# Minibinder variants against dTDP-glucose 4,6-dehydratase

The target was dTDP-glucose 4,6-dehydratase from Gammaproteobacteria.

Target sequence: MKFLITGGAGFIGSAVIRHIIAHTSDTVINVDKLSYAGNLESLTLVESSSRYHFEQVDICDRQELDRLFAFYQPDVVMHLAAESHVDRSIDGPADFIQTNIIGTYALLEASRAYWNELNLERKGRFRFHHISTDESMAT

Starting binder: DNVEFSEDERSAEIASIFIVEGIRERYGVHDIHVRFRPASEEDPIAVLTITYTVDGRERRVTVVSFNRRRLE

Structure prediction before any mutation:
């Protein structure tokens, strides 16, 4: 399978990528803007794999999304939305809203356009996973 | 380690395996609870919830999977 993973330079995403490359024969396309101190260091061990590809793309850029979908032809999209705890608001609310709301919407629209062009077999296999994290409890 | 999935929900199962293994690798947590609500004809969205505890704090990962029927 080909996984297009957004937010793959983040905490959960990098762990997911390492597991896919280490334990499967599947392909990963890591899509990340790296707008916050991007941390590709967690992925250095997988960078030598022919099954790992990195694309520095802002998911708000529809033309770039269309290019990625057309070129890689992924079977699964895993969108790791920016985590919803306090740390992501350091640069201000506008950047948080742009990434978490507008970016997710743009990726969904690009995914729908790509899905619509697939044959019936591939349409049936295609999946979009929106992954979000939340930390909340009374202790 | 997880709730049983039907054959039709293999994509969500695979995604959960990768996320669970990522959590274990990062935090060394082994007590991870997975709850899955499959898609249906009335609600074509599948929801998978992964909960675990680190340093006395409960964390939640929510996976919303768009079913093949919703994209038709």
């Amino acid at each position: 399978m080909k996984f297009l993973i957004t937010g793959g330079a983040g905490f959960i995403g990098s762990a997911v990528i390492r597991h896919i490359i280490a334990h499967t024969s599947d392909t990963v396309i890591n899509v990340d803007k790296l707008s916050y101190a991007g941390n590709l260091e967690s992925l250095t061990l997988v960078e030598s794999s022919s099954r790992y590809h990195f694309e520095q793309v802002d998911i708000c850029d529809r033309q770039e999304l269309d290019r990625l979908f057309a070129f890689y032809q992924p079977d699964v999209v895993m969108h790791l939305a920016a985590e919803s705890h306090v740390d992501r608001s350091i640069d201000g609310p506008a950047d948080f809203i742009q990434t978490n709301i507008i970016g997710t919407y743009a990726l969904l629209e690009a995914s729908r356009a790509y899905w619509n062009e697939l044959n019936l077999e591939r349409k049936g296999r295609f999946r979009f996973h929106h992954i979000s994290t939340d930390e909340s409890m009374a202790t | 380690d997880n709730v049983e999935f039907s054959e039709d929900e293999r994509s969500a199962e695979i995604a959960s395996i990768f996320i669970v293994e990522g959590i274990r690798e990062r935090y060394g947590v082994h007590d991870i609870h997975v709850r899955f609500r499959p898609a249906s004809e009335e609600d074509p969205i599948a929801v998978l919830t992964i909960t675990y505890t680190v340093d006395g704090r409960e964390r939640r990962v929510t996976v919303v999977s768009f079913n093949r029927r919703r994209l038709e």

Every structure and binding effect described here was computed, not measured.

## Phe66Gly, Arg68Phe and Glu72Gln

The first candidate combined Phe66Gly, Arg68Phe and Glu72Gln, and its modelled interaction was much stronger than the starting binder's. In the binder's terminal loop, Arg68 had only grazed target Trp115, whereas Phe68 nestled among target Leu108, Ser111, Arg112, Trp115 and Phe126. Gln72 also reached Trp115. On the binder's third strand, Gly66 gave up packing against target Leu108 and Phe128 but kept the backbone hydrogen bond to Phe128. Filling a largely hydrophobic pocket plausibly helped, although no replacement was tested alone. This became the current lead.

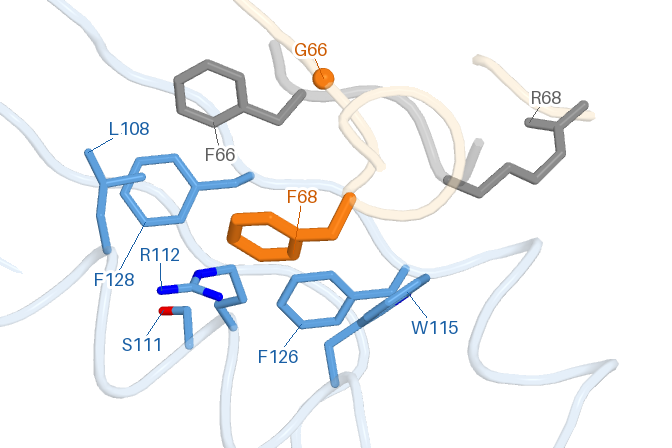
Arg68Phe and Phe66Gly near target Leu108, Trp115 and Phe128, with the old binder overlaid on the new pose, old side chains gray, new ones orange and target residues blue. Throughout, dashed lines are the polar contacts of just the one model drawn; the description keeps to bonds found in a majority of the models.

## Phe68Tyr

Phe68Tyr was expected to reduce affinity sharply relative to the current lead. The ring kept its neighbours and added hydrogen bonds to target Ser111 and the Leu108 backbone. Those bonds apparently could not repay the cost of fitting a hydroxyl into the pocket and stripping away its water.

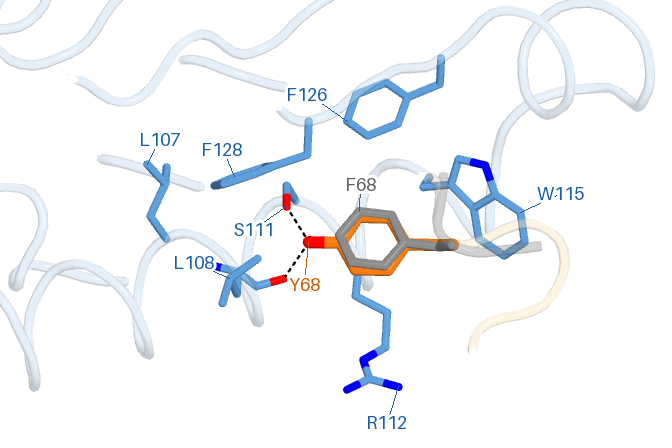
Phe68Tyr among target Leu108, Ser111, Trp115 and Phe126.

## Val64Gln

With Val64Gln, the modelled interaction got weaker. This third-strand position kept its backbone pairing with target His130, and glutamine added another hydrogen bond to that residue. Binder Ser11 and Ile14 lost packing elsewhere, but the local contacts did not explain the decline.

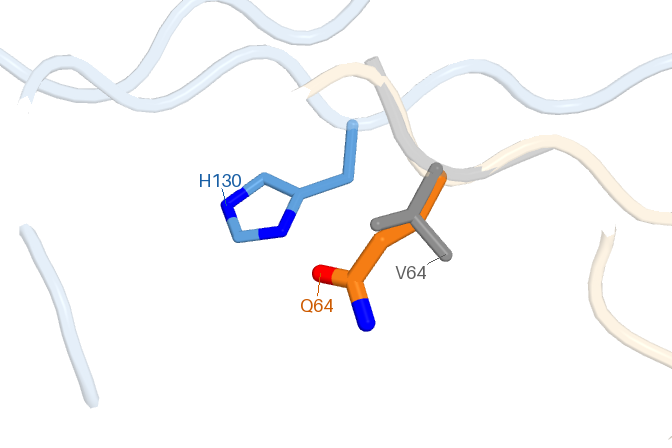
Val64Gln beside target His130.

## Val64Glu

Val64Glu was expected to enhance affinity and was carried forward. Glutamate made the same backbone bond to target His130 as valine had. Since the similarly sized glutamine had fared poorly, the negative charge may have suited the histidine's surroundings, though no salt bridge appeared.

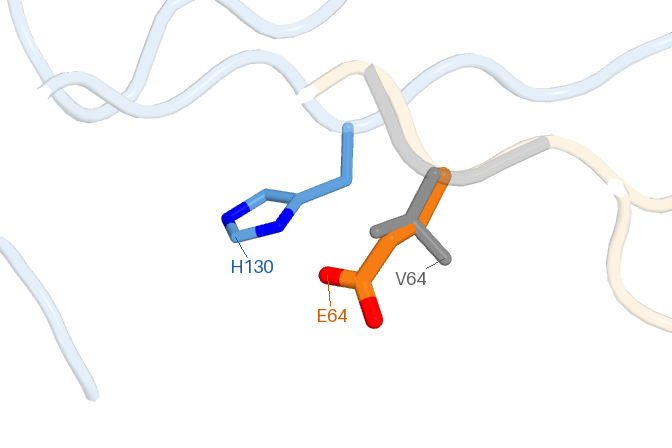
Val64Glu beside target His130.

## Gly22Ala

Gly22Ala made the modelled interaction much weaker. In the binder's helix, Gly22 had lightly touched target Phe11 and Ala15, and the new methyl group pressed against Ala15. The helices probably approached too closely here to accommodate a side chain.

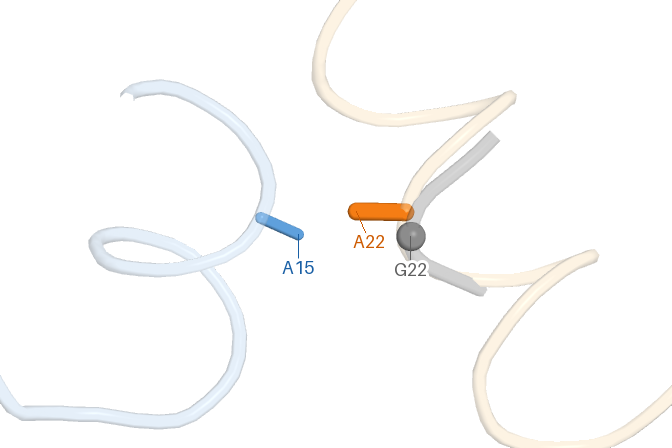
Gly22Ala opposite target Ala15.

## Ser65Asn and Phe68Thr

Together, Ser65Asn and Phe68Thr were expected to reduce affinity greatly. On the strand, Asn65 preserved serine's hydrogen bond and packing with target His129. Thr68, however, retained only target Trp115 from the pocket that phenylalanine had filled. The vacated pocket seemed the likelier cause, though the effects were not separated.

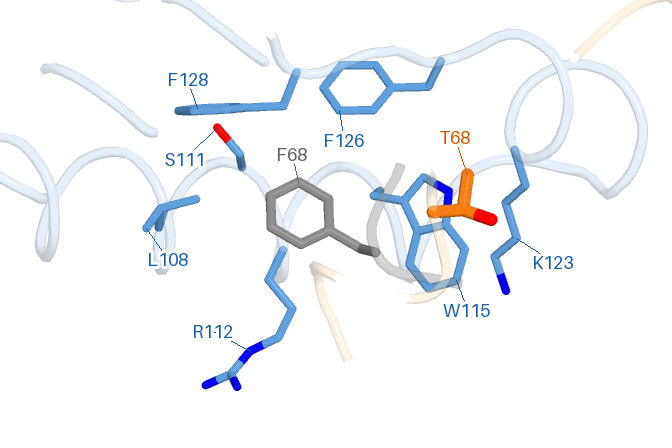
Phe68Thr with target Leu108, Trp115, Phe126 and Phe128.

## Arg26Glu, Tyr27Phe and Arg69Phe

The candidate carrying Arg26Glu, Tyr27Phe and Arg69Phe had a far weaker modelled interaction. Both helix positions still leaned on target Phe11, while loop residue 69 extended its reach from target Trp115 to Leu120, Lys123 and Gly124. Elsewhere, binder Arg10 lost its salt bridge to target Asp26. The contacts singled out no culprit, although removing both arginines and adding a glutamate made the binder considerably more negative.

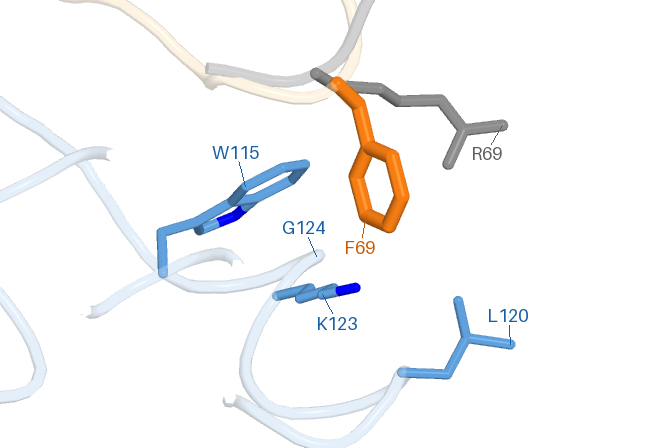
Arg69Phe near target Trp115, Leu120, Lys123 and Gly124.

## Ile14Val and Glu25Tyr

Pairing Ile14Val with Glu25Tyr in the helix was expected to reduce affinity substantially. The shorter Val14 no longer reached target Phe3 and Ile20. Glu25 had formed a salt bridge with target Arg18 and a hydrogen bond with His19, whereas tyrosine merely brushed Arg18. Either loss could have contributed.

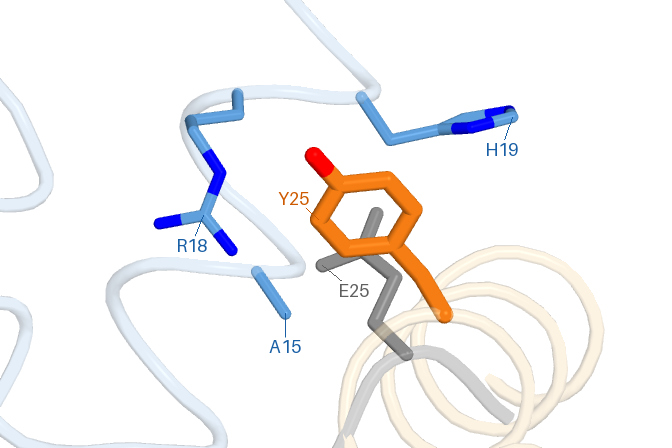
Glu25Tyr facing target Ala15, Arg18 and His19.

## Ala12Val and Phe18Ala

Ala12Val and Phe18Ala strengthened the modelled interaction, and this candidate became the current lead. Helix position 12 remained in marginal contact with target His129. Ala18 kept target Val16 and His19 but relinquished Ile20, His23 and Thr24. Meanwhile, binder Ile17 gained packing and Glu21 a hydrogen bond with target His19, and binder Ile23 met target Phe11. Removing the bulky ring may have let the helix settle, although neither replacement was isolated.

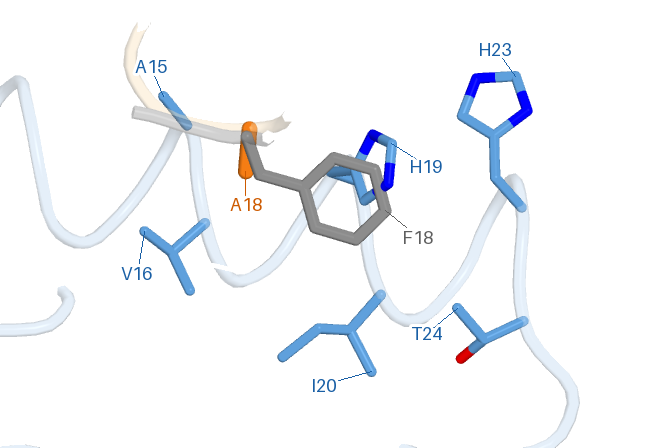
Phe18Ala against target Val16, His19, Ile20, His23 and Thr24.

## Arg10Lys, Ile14Glu and Asn67Trp

With Arg10Lys, Ile14Glu and Asn67Trp, the modelled interaction weakened markedly. On the helix, Lys10 kept neither arginine's packing against target Met1 nor its salt bridge to Asp26, and Glu14 abandoned the hydrophobic target residues Phe3 and Ile20. In the loop, Asn67 had hydrogen-bonded to the target backbone at Lys123, Gly124 and Phe126, while tryptophan found no lasting partner. Each replacement removed something, so the cost may have been shared.

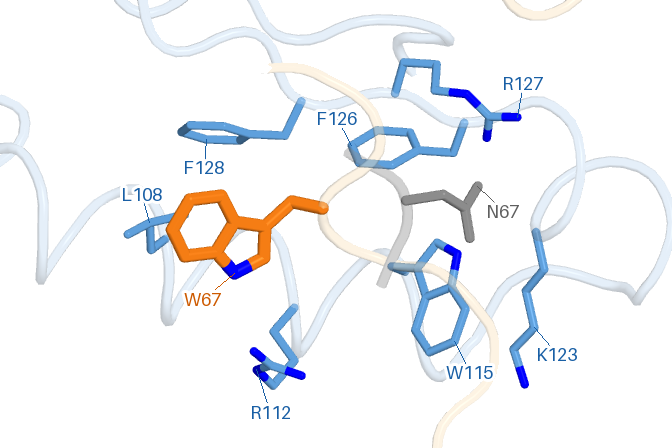
Asn67Trp near target Lys123, Phe126 and Arg127.

## Gly66Phe

Gly66Phe, a return to the starting residue, was expected to enhance affinity and joined the current lead. The strand kept its backbone bond to target Phe128, and the ring again covered target Leu108 and Phe128, although binder Phe68 lost touch with Leu108. Hydrophobic burial and phenylalanine's greater preference for strands could both have helped. The first candidate had thus probably advanced despite its glycine.

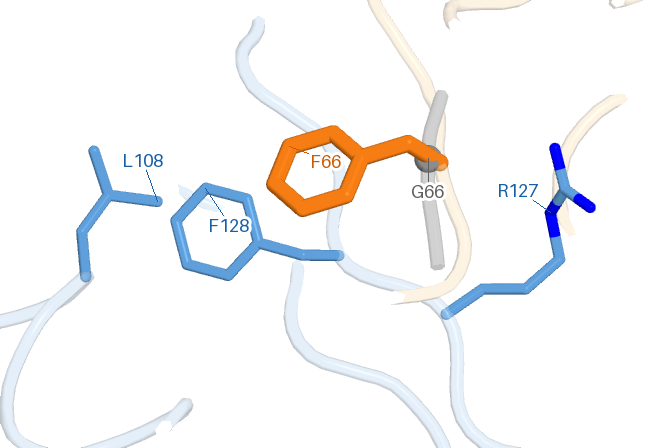
Gly66Phe beside target Leu108, Arg127 and Phe128.

## Arg10Ile and Ile14Val

Arg10Ile with Ile14Val left predicted affinity essentially unchanged, and neither was kept. Ile10 still lay against target Met1 but could not form the salt bridge to Asp26. This time Val14 held on to target Phe3 and Ile20. The salt bridge therefore looked dispensable, at least while this end of the helix stayed packed.

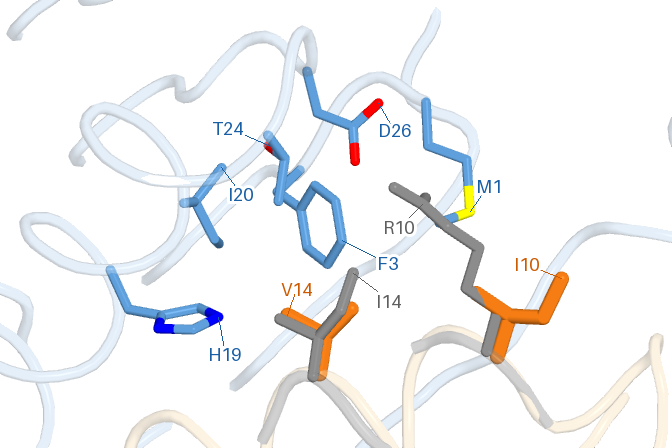
Arg10Ile and Ile14Val with target Met1, Phe3, Ile20 and Asp26.

## Ile14Lys and Ser65Thr

Introducing Ile14Lys and Ser65Thr weakened the modelled interaction. Lys14 exchanged packing against target Phe3 and Ile20 for a salt bridge to Asp26, which binder Arg10 lost. Thr65 kept the hydrogen bond to target His129 but now only rested against Arg127 instead of bonding to it. Relocating a salt bridge was probably poor compensation for the lost hydrophobic contact.

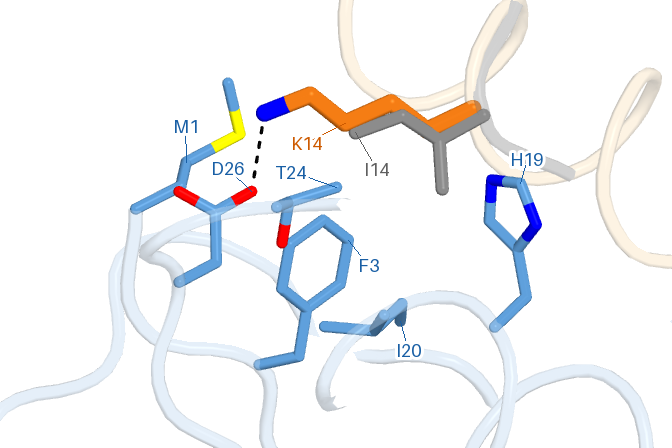
Ile14Lys near target Phe3, Ile20 and Asp26.

## Asn67Leu and Phe68Ala

The loop replacements Asn67Leu and Phe68Ala were expected to reduce affinity. Leu67 lay against target Arg127 but lacked the amide for asparagine's bonds to the target backbone. Ala68 touched only target Trp115, leaving Ser111, Arg112 and Phe126. The loop thus lost both polar and nonpolar anchoring, and either might have mattered.

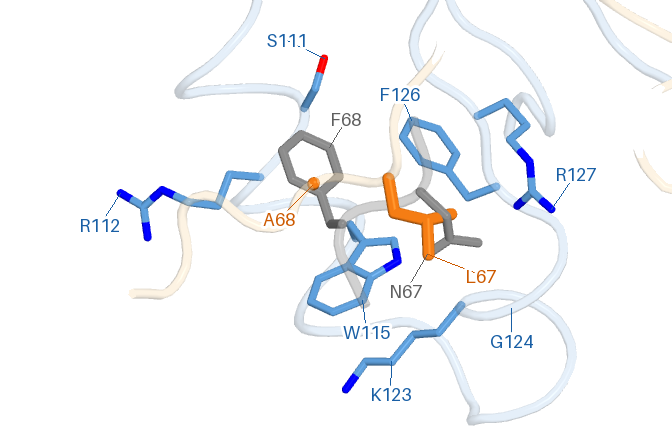
Asn67Leu and Phe68Ala with target Trp115, Lys123, Phe126 and Arg127.

## Ala18Lys

Ala18Lys left the modelled interaction far weaker. Lysine reached target Ile20 as well as Val16 and His19, while binder Arg10 and Ser11 lost contacts further along the helix. A long, charged side chain in this rather nonpolar spot presumably disturbed how the helix sat.

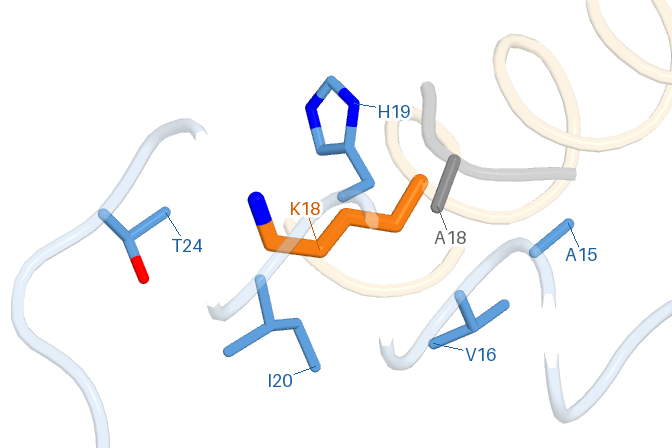
Ala18Lys against target Val16, His19 and Ile20.

## Ile14Leu, Ala18Val and Phe68Asp

Combining Ile14Leu, Ala18Val and Phe68Asp was expected to reduce affinity steeply. The helix positions kept their partners, with Leu14 adding target His19 and Val18 adding target Ala15. Asp68 retained only target Trp115, and neighbouring binder Asn67 lost its bonds to target Lys123 and Phe126. A carboxylate seemed ill suited to the pocket, though crowding along the helix could also have contributed.

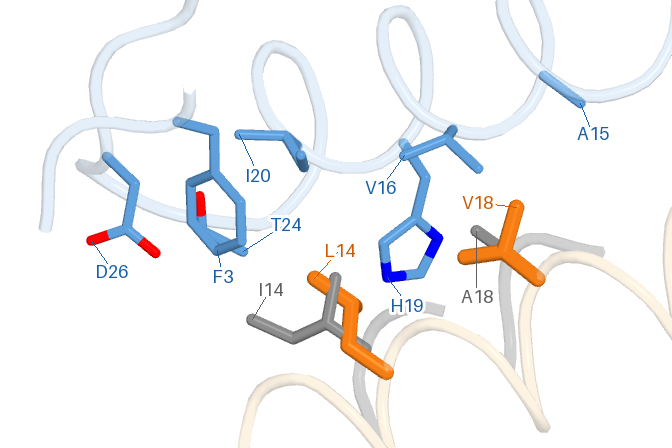
Ile14Leu and Ala18Val with target Phe3, Ala15, Val16, His19 and Ile20.

## Glu58Pro

Glu58Pro made little difference to the modelled interaction and was not adopted. Proline, which has no backbone amide hydrogen, lost the bond to target Ser136 and only skimmed Glu135, Met137 and Ala138. Binder Gly56 also lost its pairing with target Ala138, suggesting that this end of the strand contributed little.

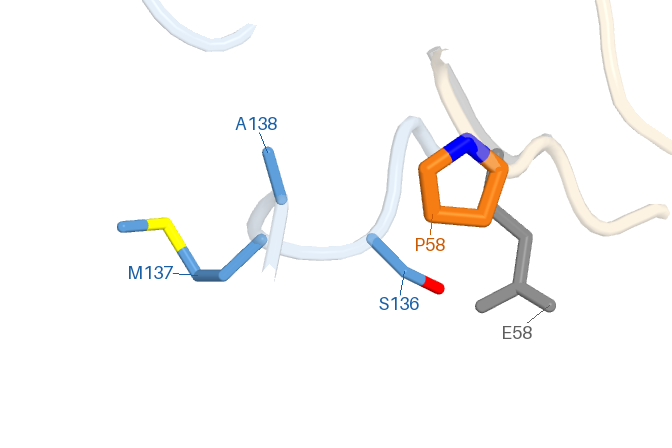
Glu58Pro alongside target Ser136, Met137 and Ala138.

## Val12Gln

After Val12Gln, predicted affinity stayed about level, and the current lead was retained. Glutamine settled against target His129, which valine had scarcely reached, while binder Ser65 lost its bond to target Arg127. This helix position appeared peripheral enough to accept either side chain.

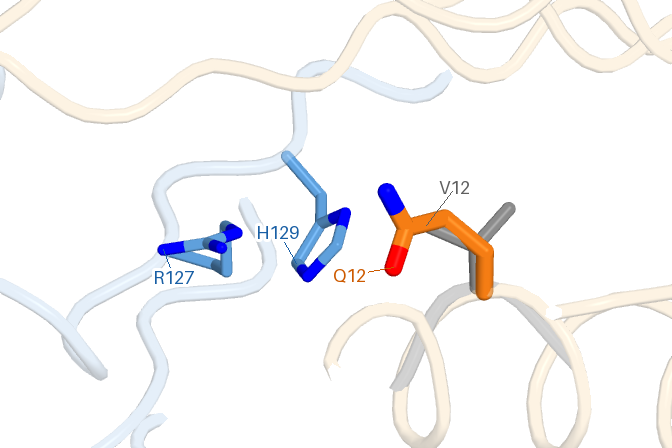
Val12Gln near target Arg127 and His129.

## The final design and what the target wants

The best candidate overall was the one produced by Gly66Phe, with a modelled interaction far stronger than the starting binder's and a confidently predicted interface. Its net replacements were Ala12Val, Phe18Ala, Val64Glu, Arg68Phe and Glu72Gln.

Final binder: DNVEFSEDERSVEIASIAIVEGIRERYGVHDIHVRFRPASEEDPIAVLTITYTVDGRERRVTVESFNFRRLQ

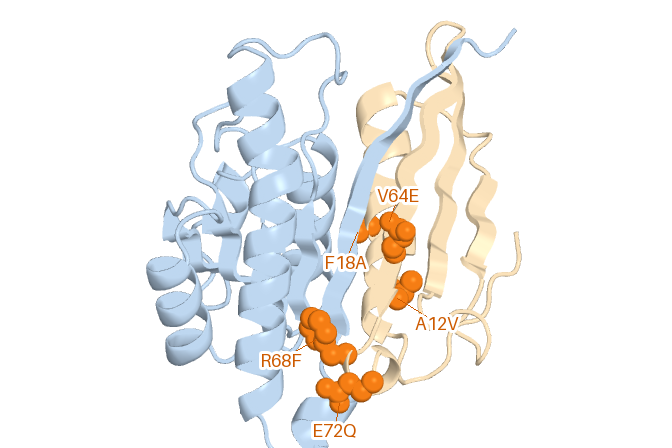
The final complex, with the target pale blue, the binder pale orange and side chains that differ from the start as orange spheres.

The predictions favored a binder strand paired along the target from Phe128 onward, carrying glutamate at 64 beside target His130 and phenylalanine at 66 over target Leu108 and Phe128. In the following loop they favored phenylalanine at 68, in the pocket around target Trp115 and Phe126. Asparagine at 67, bonded to the target backbone, also looked useful, although it was never varied alone.

On the binder's helix, the predictions favored glycine at 22 and alanine at 18, where the target helix lay close. Combined replacements further suggested keeping a hydrophobic residue at 14 for target Phe3 and Ile20, and glutamate at 25 for target Arg18. Binder positions 10, 12 and 58 were more forgiving. The choices to avoid were polar or small residues at 68, even tyrosine, along with glycine at 66, glutamine at 64 and added bulk at 18 or 22. Extra hydrogen bonds or packing did not by themselves raise predicted affinity.